User: The target is a CENP-V/GFA domain-containing protein from Alphaproteobacteria, and the binder is a 67-residue minibinder.

Target sequence: MSTRPIHEGGCLCGQVRYSFAGDPLLVAVCHCRNCQKQSGAPFSLVGAVADADYAESGETRVFVDHGESGAAVDRHFCPQCGSPIRSMAAALPGLTIVKMGTLDRPDQWPPVLEAYCDSAAQWMPALAQQRFPRSNIEA

Starting binder: GNLSKETQSAIIRLLAYFLDPEADSPEARKRRKKSEKALKELKKRLENAPEDMTPADAVNLFLRLLQ

The two are predicted to dock like this:
Amino acid sequence: MSTRPIHEGGCLCGQVRYSFAGDPLLVAVCHCRNCQKQSGAPFSLVGAVADADYAESGETRVFVDHGESGAAVDRHFCPQCGSPIRSMAAALPGLTIVKMGTLDRPDQWPPVLEAYCDSAAQWMPALAQQRFPRSNIEA
Amino acid sequence: GNLSKETQSAIIRLLAYFLDPEADSPEARKRRKKSEKALKELKKRLENAPEDMTPADAVNLFLRLLQ
Repeated sequence: MSTRPIHEGGCLCGQVRYSFAGDPLLVAVCHCRNCQKQSGAPFSLVGAVADADYAESGETRVFVDHGESGAAVDRHFCPQCGSPIRSMAAALPGLTIVKMGTLDRPDQWPPVLEAYCDSAAQWMPALAQQRFPRSNIEA
Repeated sequence: GNLSKETQSAIIRLLAYFLDPEADSPEARKRRKKSEKALKELKKRLENAPEDMTPADAVNLFLRLLQ
């Protein structure tokens, strides 16, 4: 309870570092086209944590993006090396959407669901049992 | 860890965003109705959650309610 483990991560060059306490509330794969382009991979692996559990040092730059609903998605990345770090979605106030591939130990939490599977690369295997063709969330 | 009311609310908002709110086919409306029913049941169960339920336990419960 009071001794929740701390998980750490950061960008490729090291100037952005972050931590969060406890387990993510949700770990998911997003196949939407914006996530594909932003990550440079055929999907993005994201984890939601409460803002109160998240801490960061270094400088991020923001790309103001919009989800399919038109709501803002602020995509934070390292301006020095380009690593995507987190998204802040207007539709999800109070939550930090961490790019889980940037964790120091990135293999701790498999995804429990996949969103935007209509956009998934056709050669991708299923990564979670719960798969949704569309979602309002663009992380 | 126990689930504070704030954490419960955050989980509910997160899960609601994985519903397909703009679906207009009979199949999609059926899926949305099922998801809404599961979410309503999850809210009820979280009010009475055991002290040791984790956020992951709550998400897994929702996924079982969808079946």

What site does the binder cover?

Reply: Its first and third helices lie against largely hydrophobic strands and neighboring loops, including target L25, L26, L92, L95, L113 and F132. All structures and binding effects discussed here are computed, and none is measured.

User: The starting binder is the current lead. Is weaker binding expected from F to H at position 18, where the helix 1 phenylalanine touches target L26, A28, L113, A115 and I137?

Reply: Yes, weaker binding is predicted. The variant cannot be placed reliably on the target, but histidine is probably too polar for this hydrophobic patch.

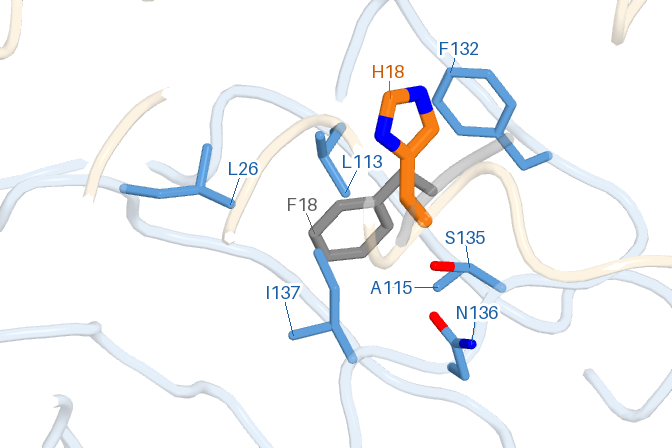
F to H at position 18 near target L26, L113 and A115, with the old side chain gray, the new one orange and target residues blue. The close-ups each come from a single predicted structure, whose polar contacts are dashed; some don't hold up in repeat predictions, and the text doesn't count them.

User: Binder Y17 rests on target A91, L92, N136 and I137, with a backbone hydrogen bond to N136. Does Y to I at position 17 leave affinity intact?

Reply: Yes, predicted affinity is intact, and the lead stays. Isoleucine retains only target L92, suggesting that a smaller hydrophobic contact can suffice.

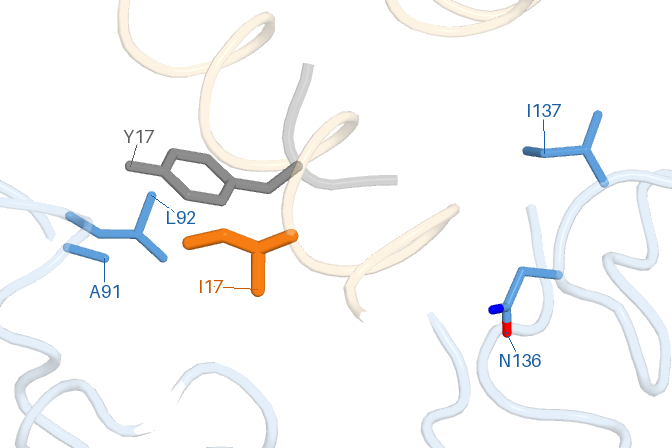
Y to I at position 17, with target A91, L92, N136 and I137.

User: Binder L14, in helix 1, nestles among target L26, A48, L92 and L95. What would you expect L to G at position 14 to do to binding, if anything?

Reply: It is expected to weaken it. No dependable bound arrangement emerges. Glycine likely leaves this hydrophobic hollow empty and may also destabilize the helix.

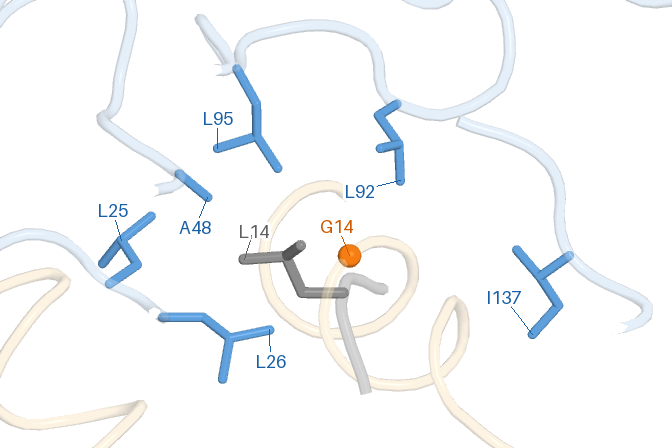
L to G at position 14, with target L26, A48, L92 and L95.

User: Binder V59, in helix 3, contacts target L26. Compare V to A at position 59 with the current lead: which binds more tightly?

Reply: Neither; they look equivalent in the predictions, so valine stays. Alanine only grazes target L26 and V112, so valine's extra bulk seems to contribute little.

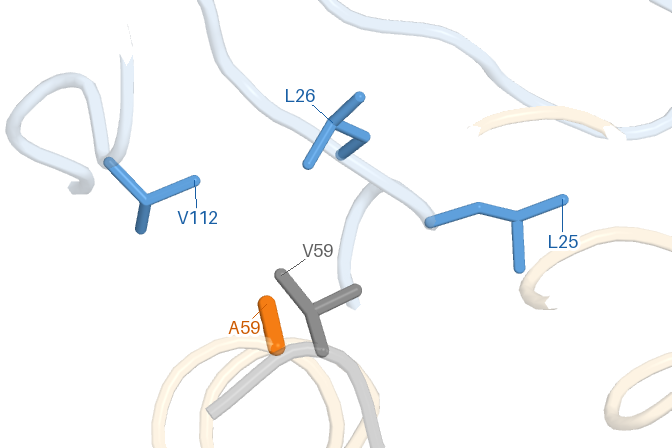
V to A at position 59, with target L25, L26 and V112.

User: Binder A10, in helix 1, just brushes target L25 and L95. Does A to F at position 10 make a stronger binder?

Reply: No, it is predicted to be equivalent and is not kept. The ring lies against target L25, A50, G94 and L95, but these added contacts bring no evident benefit.

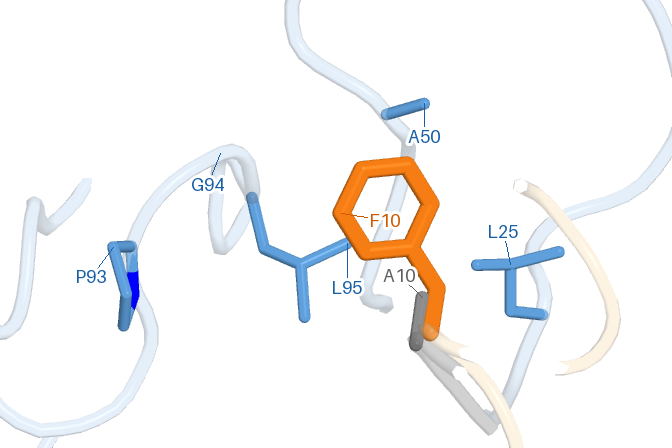
A to F at position 10, with target L25, A50, G94 and L95.

User: Binder R31, in helix 2, lightly touches target P133. With R to E at position 31, would the binder lose grip?

Reply: No, its modelled grip tightens, and this variant becomes the current lead. Glutamate makes no persistent target contact here, so contacts do not explain the gain. It might ease repulsion within this lysine- and arginine-rich stretch of the binder.

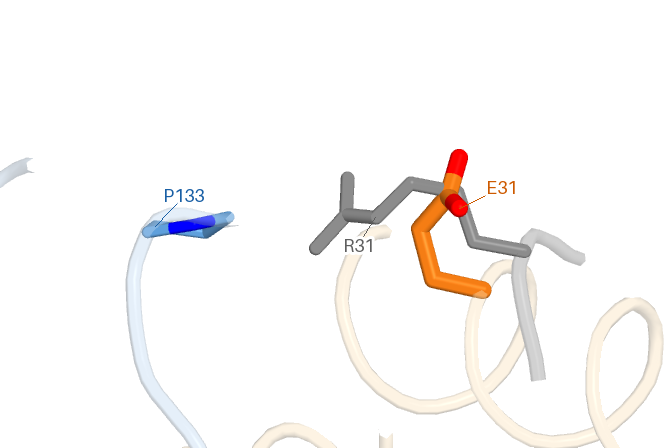
R to E at position 31, with target P133.

User: Binder A56, in helix 3, has no lasting target contact. Is weaker binding expected from A to R at position 56?

Reply: No, comparable binding is predicted, and the lead is unchanged. Arginine hydrogen-bonds to the backbone of target P110, while binder P21 meets target N136. The cost of immobilizing a flexible, well-hydrated side chain may cancel any benefit.

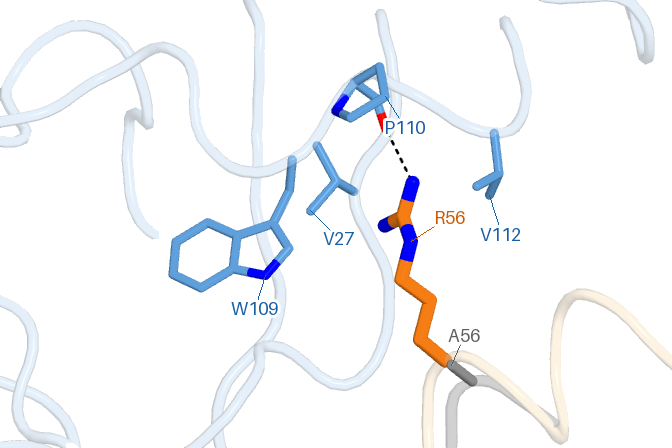
A to R at position 56, with target V27, W109, P110 and V112.

User: Binder L66, at the end of helix 3, leans on target F132. Does L to Y at position 66 leave affinity intact?

Reply: Predicted affinity actually increases, so this change joins E31 in the current lead. Tyrosine reaches both target Q130 and F132, and binder F18 gains target V46. The broader aromatic ring probably covers this surface better.

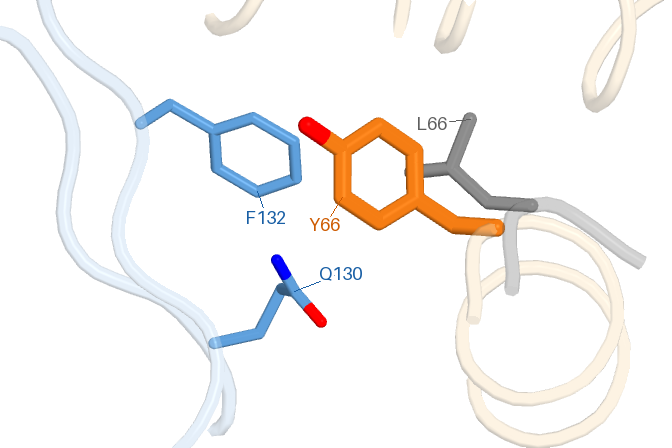
L to Y at position 66, with target Q130 and F132.

User: Binder Y17 now touches target A89, A91 and L92, and its backbone hydrogen-bonds to target R134. What would you expect from Y to K at position 17?

Reply: Much weaker binding is predicted. Lysine touches target L92 and I137 and forms a backbone hydrogen bond with N136. Other contacts rearrange, with binder L14 losing target A48 and binder F18 trading target V46 for L113. Since isoleucine is tolerated in the starting binder, the likely problem is charge in a hydrophobic spot.

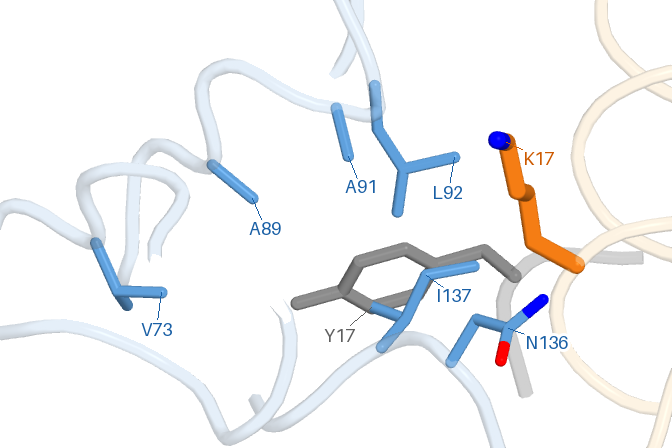
Y to K at position 17, with target A89, A91, L92, N136 and I137.

User: Binder L19, at the end of helix 1, sits against target F132. Compare L to Y at position 19 with the current lead: which binds more tightly?

Reply: The current lead does, by a wide predicted margin. Tyrosine's backbone hydrogen-bonds to target N136, but the F132 contact disappears and the binder shifts, also separating binder F18 from target V46. The larger ring probably does not fit where leucine does.

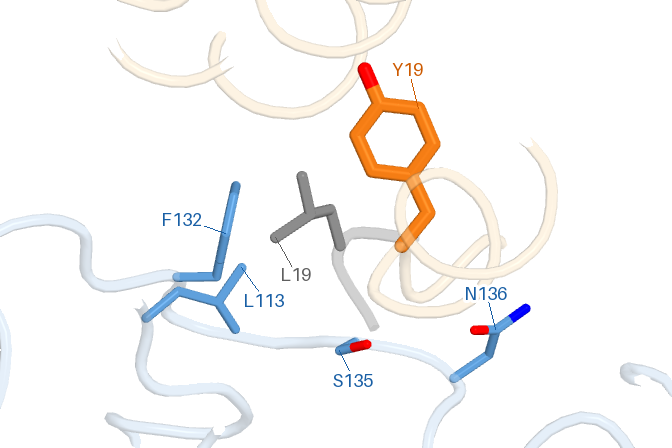
L to Y at position 19, with target L113, F132 and N136.

User: Binder Y66 covers target Q130 and F132. Is the variant with Y to Q at position 66 a stronger binder than the current lead?

Reply: No, it is predicted to be weaker. Glutamine only skims both residues, binder F18 loses target V46, and binder D20 loses its hydrogen bond to target R134. Along with the leucine comparison, this suggests the ring's broad face matters.

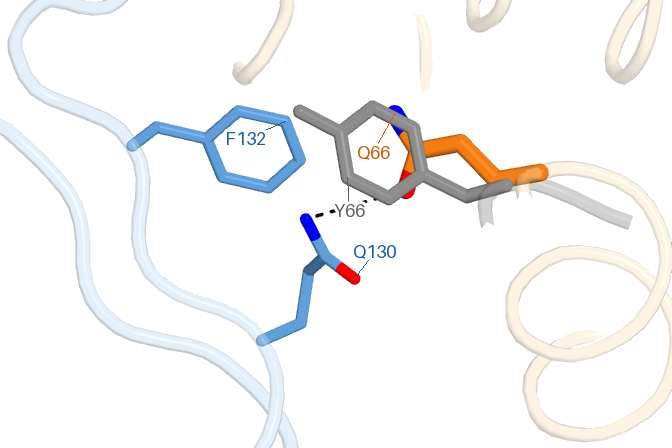
Y to Q at position 66, with target Q130 and F132.

User: Binder R13, in helix 1, hydrogen-bonds to the backbone of target P93. With R to L at position 13, would the binder lose grip?

Reply: No, its computed grip stays about the same, and arginine remains. Leucine makes only glancing contact with target A91, L92 and P93. The hydrogen bond appears dispensable, perhaps because water can replace it.

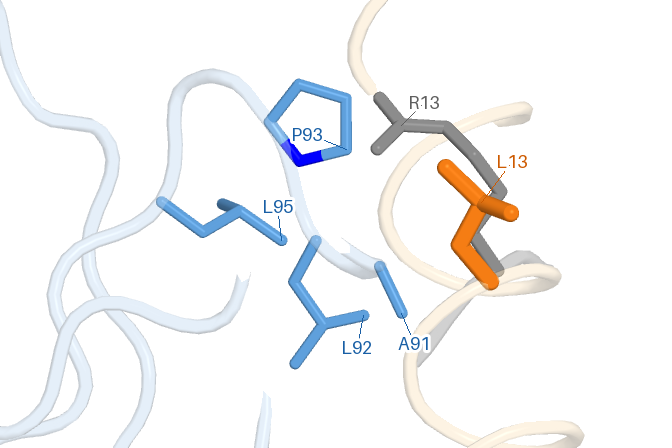
R to L at position 13, with target A91, L92 and P93.

User: Binder loop residue E22 forms a salt bridge with target R134, hydrogen-bonds to the backbone of S69 and touches the like-charged E68. Is weaker binding expected from E to Q at position 22?

Reply: No, comparable binding is predicted, so the lead stands. Glutamine simply rests against target R134. Lost attraction and relieved repulsion may roughly cancel.

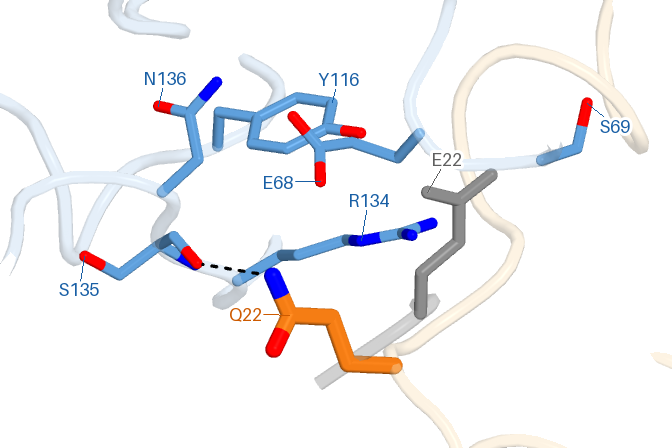
E to Q at position 22, with target E68, S69 and R134.

User: Binder D20, in the same loop, hydrogen-bonds through its backbone to target R134. Does D to I at position 20 leave affinity intact?

Reply: Predicted affinity in fact rises greatly, making this the current lead. Isoleucine keeps the same bond, while its neighbors adjust. Binder F18 trades target L26 and A115 for C30 and a backbone hydrogen bond to R134. Binder E22 gains a backbone hydrogen bond to target E68, and their like charges separate. The benefit may therefore come from a reshaped, less negative loop.

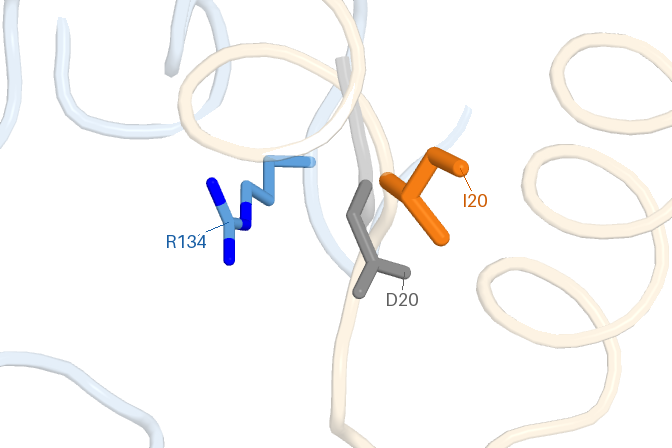
D to I at position 20, with target R134.

User: The binder's terminal Q67 hydrogen-bonds to target Q130. What would you expect Q to N at position 67 to do to binding, if anything?

Reply: Little or no effect is expected, and glutamine stays. Asparagine preserves the bond, though binder F18 loses target C30. Either amide seems able to reach from the chain's end.

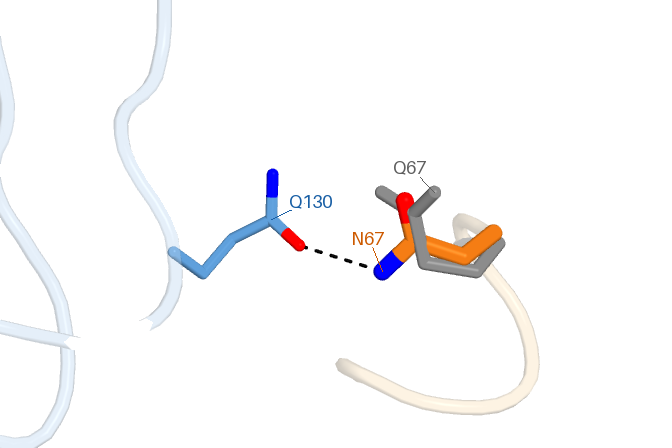
Q to N at position 67, with target Q130.

User: Binder L19 now contacts target L113, A115 and F132. Compare L to K at position 19 with the current lead: which binds more tightly?

Reply: The current lead is predicted to bind far more tightly. Lysine retains only target F132, and binder E22 and A23 lose their backbone hydrogen bonds to target E68. Taken with the tyrosine variant, this suggests the position needs both leucine's shape and its nonpolar character.

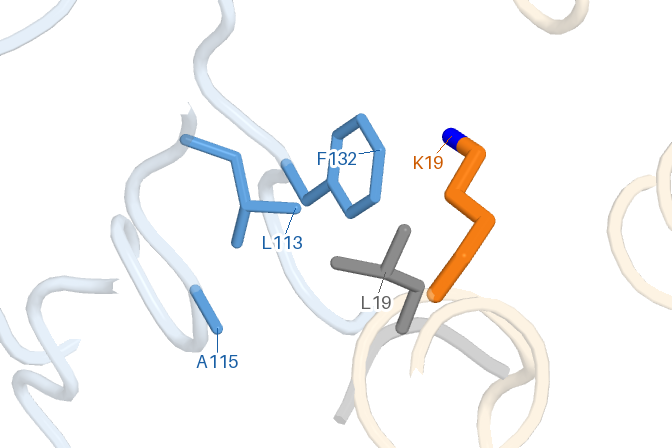
L to K at position 19, with target L113, A115 and F132.

User: Which design is best overall?

Reply: The one combining D to I at position 20, R to E at position 31 and L to Y at position 66. It is predicted to bind far better than the start, with a confidently modelled interface.

Its sequence: GNLSKETQSAIIRLLAYFLIPEADSPEARKERKKSEKALKELKKRLENAPEDMTPADAVNLFLRLYQ

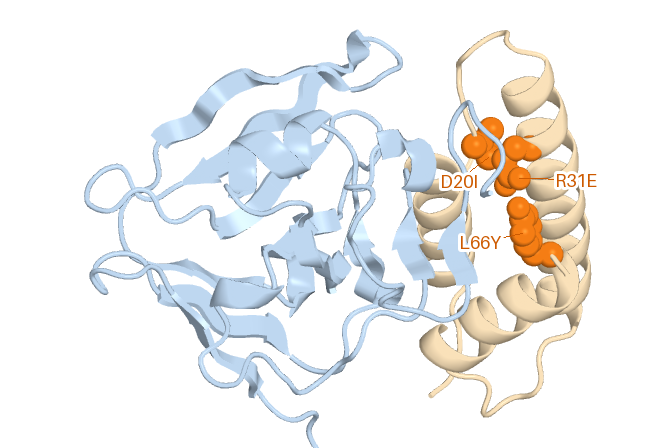
The whole final complex, with the target pale blue, the binder pale orange and side chains that differ from the start as orange spheres.

User: What does this target want from a binder?

Reply: The predictions favor a hydrophobic face on helix 1. That means binder L14 among target L26, A48, L92 and L95, a tyrosine or other hydrophobic residue at 17 beside target L92, binder F18 against target C30 and V46, and binder L19 against target L113, A115 and F132. On helix 3, they prefer tyrosine at 66 to leucine or glutamine for covering target Q130 and F132.

They also favor isoleucine at binder position 20, in a loop whose backbone hydrogen-bonds to target R134 and E68, and glutamate at 31, which touches target P133 in the final design. Both may help indirectly. The changes tried at binder positions 10, 13, 22, 56, 59 and 67 make little predicted difference, even when they add contacts. The predictions argue against glycine at 14, histidine at 18, lysine at 17 or 19, tyrosine at 19 and glutamine at 66.